The surface covered by this binder combined a nonpolar patch, formed by helices and strands, with neighbouring loops rich in arginine and lysine. It belonged to the target, a 1-acylglycerol-3-phosphate O-acyltransferase from Actinomycetes.

Target sequence: MFYKTAHRLVAPIIKAWWRPKVTGLENVPETGPVIIAANHHANVDSFLVPVVFNRKVRYIIKADFWHKTGLTARIKQRFFEAVGSIPVERGTLKSAHGSLEKARQVLEEGGVFAIYPEGTRSKTGKLGRGRTGIAWLEEKTSAPVIPVGLVGTEKLFVPGKTLPRPRRAKLEVRIGTPIDFSDIDRSLPENRRRRAITDRVMEEIQKLSGQERETPQPKTEH

The starting design was a helical minibinder of 65 residues: QESGFTIKELEILIAKSGDINLAVLYESYENGELDEEELKEEVEEYLEDDEEIAEEFAKVKKEEQ

Computed backbone of the complex, before any changes:
């Protein structure tokens, strides 16, 4: 209830302000589980994706508000809940697995779950190495994985300004077709299999985002 | 091992951070799909790419002494 109402009120404002070019929205199934896999430039990415999609999009959100309590923290929590985010649980090893299981449950219930396989924002503008959490979800759910290229979101904030500058950003959300994993040998050892799935996801994201790949750093000898 | 960490230290990092990708690696270790050396190698590659989690791990290692 609250998500749909908030989306109807907020999405037109954000779309008018940022004016993102959205392509490939027809590639997203109208029903059934979907894993959305996107590159990550900026914190606003987690806001932009739910705004442009027609289905409720859930994330796992790392909330770094644990030093702040009271009304502000509750408002932020309610905002993330309204856009469909799953709060990160901390404190035990079991809590980290609990977040993964909540994501799995969203997908098993036919929902939409979004993940940034890079695990962190790109610091260079290049597309980093994907982390295997996406492969875990794909294997546990068999949900279609839809790659998304986010373009221009890193340019929304100008240094020294507090408000985004939409006319300086040519924002695009490029949505691909479900990724074909049929040629990946599922009899491989788990670590190789999950790496292959993850690398395929990153290849498809790269085609959409147009980013160069991050060059691995040389190992430092002692 | 000189550059390494203990499995206990990794468990604490996962608990404090809530990092799902490290949790996936740890699950693979628990299930016998990764041995300890493979797990540590994967975690170290992860830490090279993520300065925030690497700094958090340094604090965990200091507290565990």
């Amino acid at each position: 209830m609250f998500y749909k109402t908030a989306h109807r009120l907020v999405a037109p404002i954000i779309k008018a302000w940022w004016r993102p070019k959205v392509t490939g929205l027809e590639n997203v199934p109208e029903t059934g589980p979907v894993i959305i896999a996107a590159n990550h430039h900026a914190n606003v990415d987690s806001f932009l994706v739910p705004v442009v999609f027609n289905r409720k999009v859930r994330y796992i959100i790392k909330a770094d508000f644990w030093h702040k309590t009271g009304l502000t923290a509750r408002i932020k929590q309610r905002f993330f809940e309204a856009v469909g985010s799953i709060p990160v649980e901390r404190g035990t090893l079991k809590s980290a697995h609990g977040s993964l299981e909540k994501a799995r449950q969203v997908l098993e219930e036919g929902g939409v779950f979004a993940i940034y396989p890079e695990g962190t924002r790109s610091k260079t503008g290049k597309l980093g190495r994907g982390r295997t959490g996406i492969a875990w979800l794909e294997e546990k759910t068999s949900a279609p994985v839809i790659p998304v290229g986010l373009v221009g979101t890193e340019k929304l904030f100008v240094p020294g300004k507090t408000l985004p500058r939409p006319r300086r950003a040519k924002l695009e959300v490029r949505i691909g077709t479900p990724i074909d994993f049929s040629d990946i040998d599922r009899s491989l050892p788990e670590n190789r299999r999950r790496r292959a799935i993850t690398d395929r996801v990153m290849e498809e994201i790269q085609k959409l985002s147009g980013q160069e790949r991050e060059t691995p750093q040389p190992k430092t000898e002692h | 091992q000189e550059s390494g960490f203990t499995i206990k230290e990794l468990e604490i990092l996962i608990a404090k951070s809530g990092d799902i990708n490290l949790a996936v690696l740890y699950e693979s270790y628990e299930n016998g799909e990764l041995d300890e050396e493979e797990l540590k190698e994967e975690v170290e590659e992860y830490l090279e790419d993520d300065e925030e989690i690497a700094e958090e791990f340094a604090k965990v290692k200091k507290e565990e002494q």

Each mutant was made from the best design so far, called the working design, and was compared with it. All structures and binding effects described here were computed rather than measured, and they may be mistaken.

The first mutant carried Y26V, in the binder's second helix, where Tyr26 had rested against the target's Leu93. When its binding was assessed, it was predicted to bind about as strongly as the working design. Val26 only grazed the target's His97, while the binder's first helix traded contacts around target residues Gly91 to Leu93 for contacts with Ala96. These gains and losses may have cancelled out, and the edit was not kept.

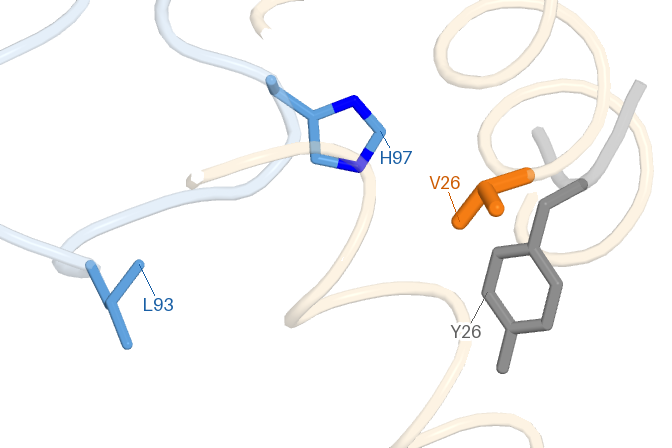
Y26V is shown with the old side chain in gray, the new one in orange, and the target's Leu93 and His97 in blue. Each close-up shows one of several predicted models, with close polar atoms joined by dashes; the text follows the consensus of the predictions, so the two can differ.

Y46A removed an aromatic ring from the third helix, where Tyr46 had lain against the target's Arg131. Carrying this edit, the binder was expected to attach with about equal firmness. Ala46 hardly reached the arginine, which lost its salt bridge to the binder's Asp49 but gained bridges to the binder's Asp19 and Asp50. Nearby acids may thus have made up for the missing ring. Tyr46 stayed.

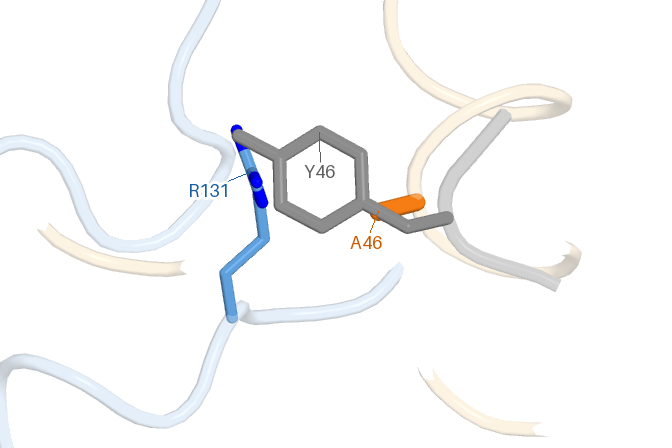
Y46A is shown beside the target's Arg131.

Y46E replaced the same tyrosine, next to the target's Arg131, with an acid. The prediction flagged this edit as probably neutral for affinity. Glu46 lay along Arg131 and formed a salt bridge with it, and contacts around the first helix were rearranged. Since tyrosine, alanine and glutamate fared alike, the position appeared tolerant, and the working design was unchanged.

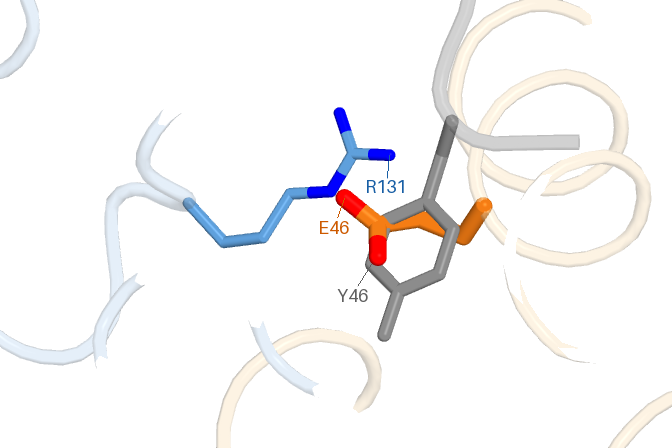
Y46E is shown with the target's Arg131.

The next mutant combined A15L, A23I and E27R. In the first helix, Ala15 had touched the target's Thr92 and shared a backbone hydrogen bond with its Gly91. In the second, Ala23 had met the target's Ala96, and Glu27 had hydrogen-bonded to its Trp136. This mutant was predicted to bind less strongly than the working design.

Leu15 kept only the Thr92 contact, and Ile23 added one with the target's Leu100. Arg27 lay against the target's His97 with no bond to Trp136, and the binder's Ser28 lost its hydrogen bond to the target's Glu190. An arginine side chain cannot accept a hydrogen bond from tryptophan, which made E27R a plausible cause, though it was not tested alone. All three edits were dropped.

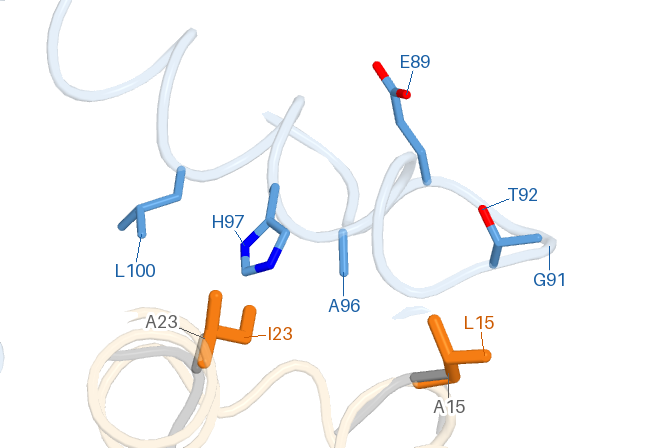
A15L and A23I are shown near the target's Gly91, Thr92, Ala96 and Leu100, with the old binder laid onto the new pose.

N21W put a large ring in the second helix, where Asn21 had touched the target's Arg131 and hydrogen-bonded to the backbone of its Gly133. With this edit, the binder was expected to attach less firmly. Trp21 spread across the target's Ile115, Gly119, Arg131 and Gly133, but the hydrogen bond was gone. Broader contact apparently could not replace a well-placed polar bond, so Asn21 was retained.

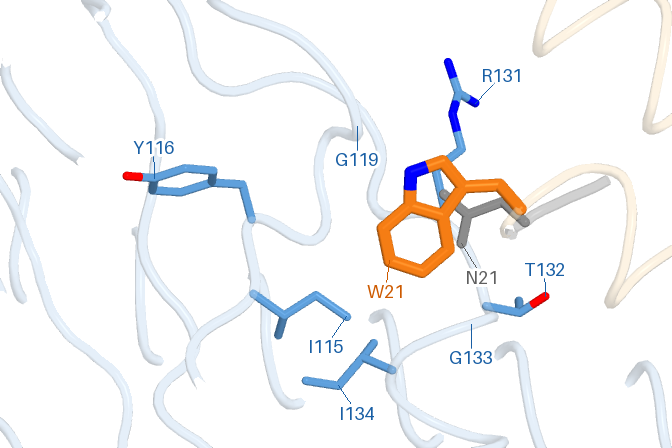
N21W is shown among target residues including Ile115, Gly119, Arg131 and Gly133.

E48Q neutralized Glu48, a third-helix residue with no lasting contact with the target. The edit was flagged as making little difference to predicted affinity. Gln48 found no steady partner either, suggesting that this charge mattered little to the interface. The edit was set aside.

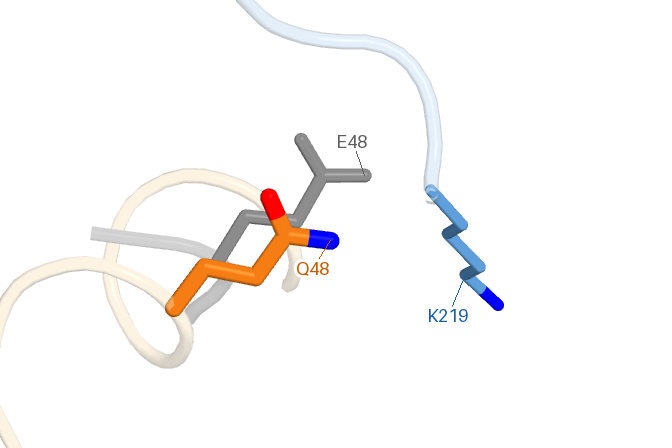
E48Q is shown with the target's Lys219.

G18L added a side chain to the loop between the first two helices, where Gly18 had only brushed the target's Val88, Glu89, Arg90 and Ala96. This mutant was predicted to bind more strongly than the working design.

Leu18 settled against the target's Ile60, Val88, Leu93 and Ser99, and the binder's Ile20 gained contact with the target's Phe113. The binder's Ile14 and Ala15 exchanged their earlier partners for the target's Ala96 and Ser95, respectively. Leucine probably covered nonpolar surface that glycine, having no side chain, had left open. G18L entered the working design.

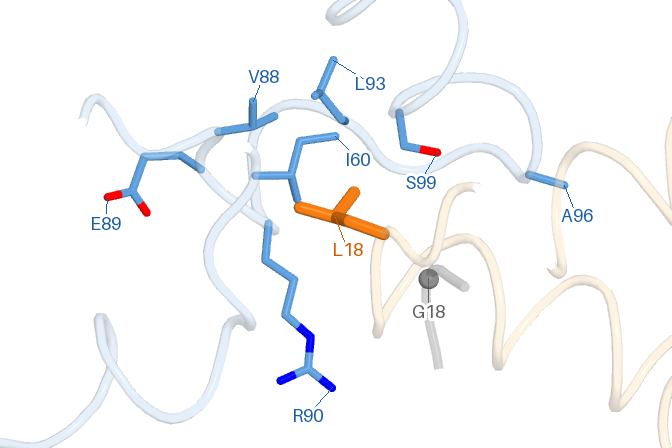
G18L is shown among target residues including Ile60, Val88, Leu93 and Ser99.

E27D and D50L came together. Glu27 had leaned on the target's Trp136 and hydrogen-bonded to it, while Asp50, in the loop after the third helix, had touched the target's Thr120 and formed a salt bridge with its Lys62. Carrying both edits, the binder was expected to attach far less firmly.

Asp27 kept the hydrogen bond but no longer leaned on the tryptophan, Leu50 kept only the Thr120 contact, and the binder shifted on the target. The shorter acid may have forced a poorer fit, or leucine may have been ill suited to its polar surroundings. The two effects could not be separated, and neither edit was kept.

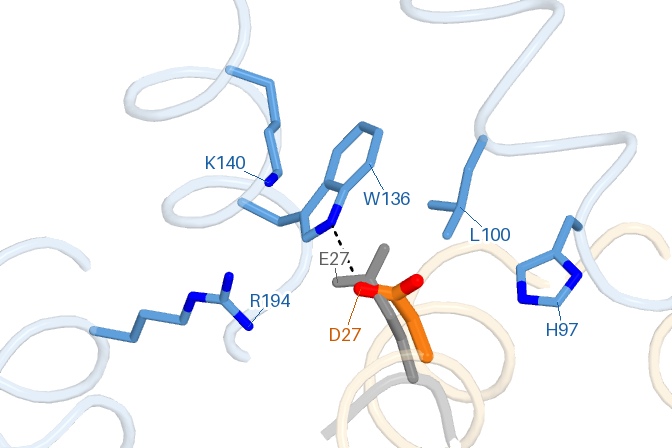
E27D is shown with target residues including His97, Leu100 and Trp136.

Another mutant paired I14F with D49S. Ile14, in the first helix, had rested on the target's Ala96. Asp49, in the third, had formed a salt bridge with the target's Arg131 and a backbone hydrogen bond to its Lys123. The prediction flagged a large loss of affinity.

Phe14 only skimmed the target's Leu93 and Ala96, and the neighbouring Ala15 lost contact with the target's Ser95. Ser49 hydrogen-bonded to Arg131 but offered it no opposite charge. A poorly fitting ring, the lost charge pair or both could have been responsible, and both edits were discarded.

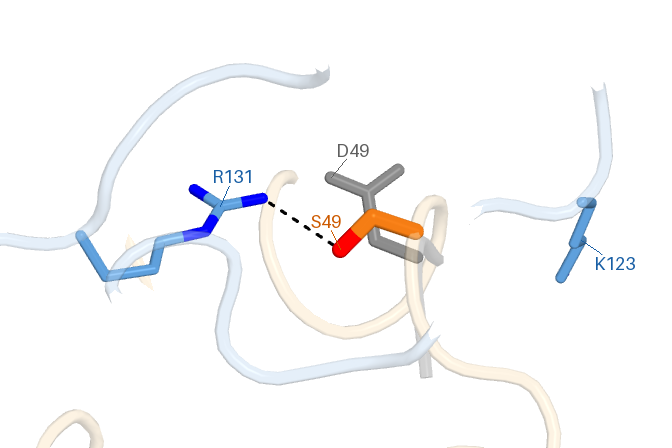
D49S is shown with the target's Lys123 and Arg131.

K16R was combined with D50N. Lys16, at the end of the first helix, had scarcely reached the target's Ala63, and Asp50 had engaged the target's Lys62 and Thr120. Binding was computed to be stronger for this mutant than for the working design.

Arg16 made only glancing contacts. Asn50 gave up the salt bridge, stayed against Thr120 and hydrogen-bonded to the backbone of the target's Gly119. The binder's Tyr46 also reached Gly119, and its Ala15 gained a backbone hydrogen bond with the target's Leu93. Unlike aspartate, asparagine can donate a hydrogen bond to a backbone carbonyl, which may explain the gain, although K16R could have contributed. Both edits were carried forward.

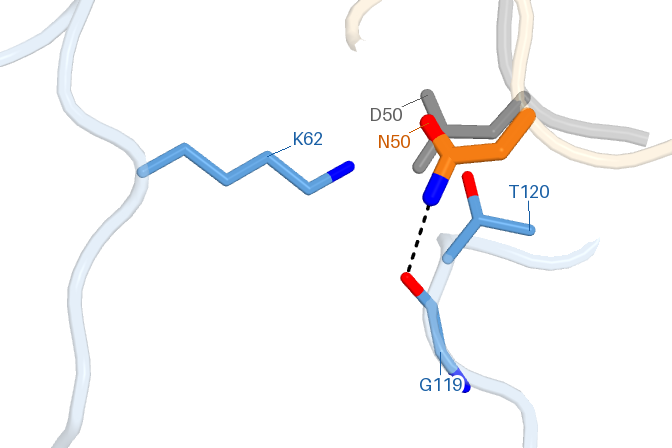
D50N is shown with the target's Lys62, Gly119 and Thr120.

I14V, E45D and I53L were introduced together. Ile14 had lain on the target's Ala96, Glu45 in the third helix had by then only grazed the target's Arg129 and Arg131, and Ile53 in the fourth had no regular target partner. With these edits, the binder was expected to attach more firmly.

Val14 kept the Ala96 contact, Asp45 formed salt bridges with both arginines, and Leu53 remained without a partner. The binder's Ile20 and Glu27 gained contacts with the target's Ile115 and Leu100, respectively, while Ala15 lost its backbone bond. The salt bridges or the adjusted packing may have helped, but no single edit could be credited. All three joined the working design.

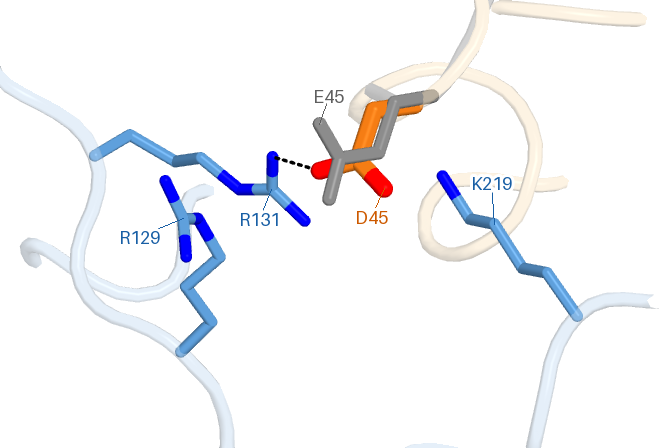
E45D is shown with the target's Arg129, Arg131 and Lys219.

A15M, E33K and D45T made up the following mutant. Ala15 had touched the target's Ser95, the loop residue Glu33 had sat against the like-charged Glu190 of the target, and Asp45 had bridged the two arginines. The set was flagged as leaving predicted affinity about the same.

Met15 extended over the target's Lys94, Ser95 and Ala96, and Lys33 touched Glu190 without the repulsion, but Thr45 lost both salt bridges. Either gains offset losses, or those bridges mattered less than their appearance suggested. None of the edits was adopted.

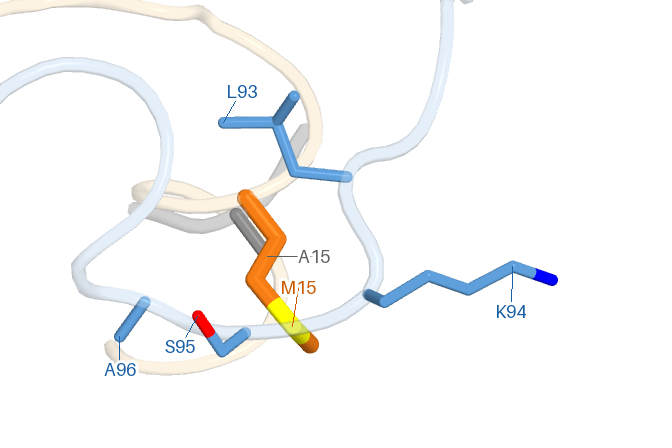
A15M is shown with the target's Leu93, Lys94, Ser95 and Ala96.

E44D shortened Glu44, a third-helix acid that had made no consistent contact with the target. The mutant was predicted to bind about as strongly as the working design. Asp44 likewise stayed clear of the target, which probably explained the lack of effect, and Glu44 remained.

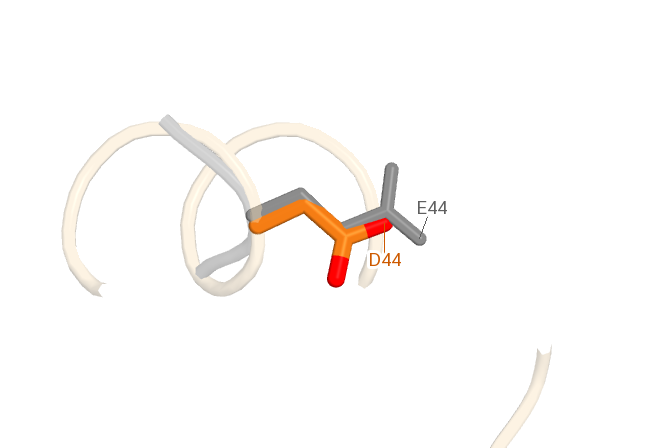
E44D is shown, with no target residue close enough to be drawn.

N21S and D49E altered two neighbours of the target's Arg131. Asn21 had touched it while bonding to the backbone of the target's Gly133, and Asp49 had formed a salt bridge with it. Carrying this pair, the binder was expected to attach less firmly.

Glu49 preserved the salt bridge, whereas Ser21 still touched Arg131 but lost the bond to Gly133. Taken with N21W, this pointed to that hydrogen bond as important, although a cost from D49E could not be excluded. The pair was not kept.

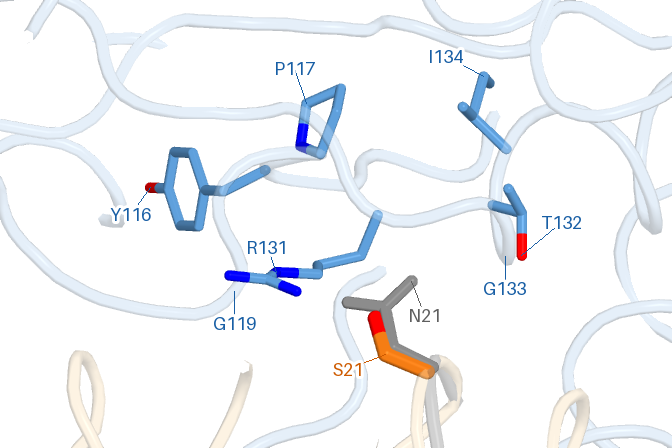
N21S is shown among target residues including Gly119, Arg131 and Gly133.

S28Y, N50V and E52W replaced three polar residues. Ser28, in the second helix, had hydrogen-bonded to the target's Glu190 and Arg194. Asn50 had engaged the target's Gly119 and Thr120, and Glu52, in the fourth helix, had formed a salt bridge with its Arg121. The prediction flagged a steep drop in affinity.

The mutant could not be placed reliably on the target, so there were no new contacts to explain the result. Crowding by tyrosine and the loss of several polar links were both possible causes. These edits were rejected.

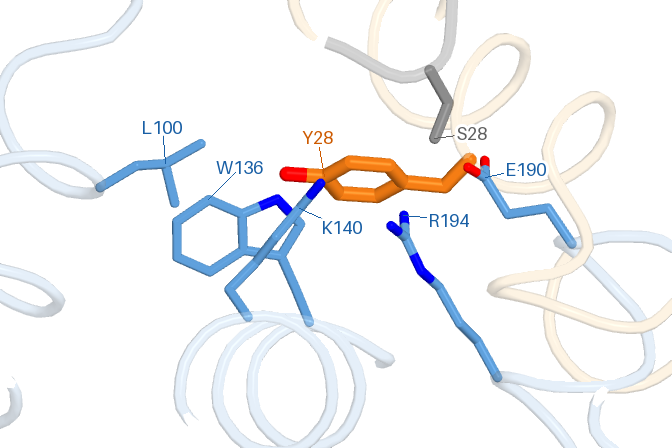
S28Y is shown near the target's Trp136, Glu190 and Arg194, with the mutant laid onto the earlier design's pose.

The best design overall carried I14V, K16R, G18L, E45D, D50N and I53L. It was predicted to bind far more strongly than the starting design, and its interface was modelled with confidence.

Final sequence: QESGFTIKELEILVARSLDINLAVLYESYENGELDEEELKEEVEDYLEDNEELAEEFAKVKKEEQ

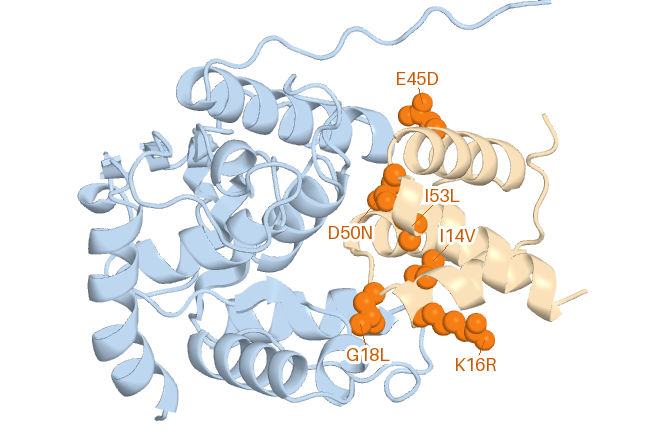
The whole final complex is shown with the target in pale blue, the binder in pale orange, and the side chains that differ from the start as orange spheres.

Against this target, the predictions favored a nonpolar centre bordered by well-placed polar groups. The centre called for aliphatic side chains on the binder: Leu18 by the target's Ser99, Ile20 against its Ile60, Leu100, Phe113 and Ile115, and Val24 against its Leu100 and Trp136. Around these, the favored binder had asparagines at positions 21 and 50 to bond with the target's backbone at Gly133 and Gly119, glutamate at 27 to reach Trp136, and a small serine at 28 for Glu190 and Arg194. Acids at binder positions 45, 49 and 52 faced the target's arginines, though the one at 45 could be given up alongside other edits.

Binder positions 26, 44, 46 and 48 tolerated the edits tried, without predicted benefit. The clearest thing to avoid was replacing Asn21, even with a residue that touched more of the target. On the less certain evidence of combined edits, the predictions also disfavored changing Glu27, removing the charge at 49, placing a nonpolar side chain at 50, and putting bulky rings at 14, 28 or 52.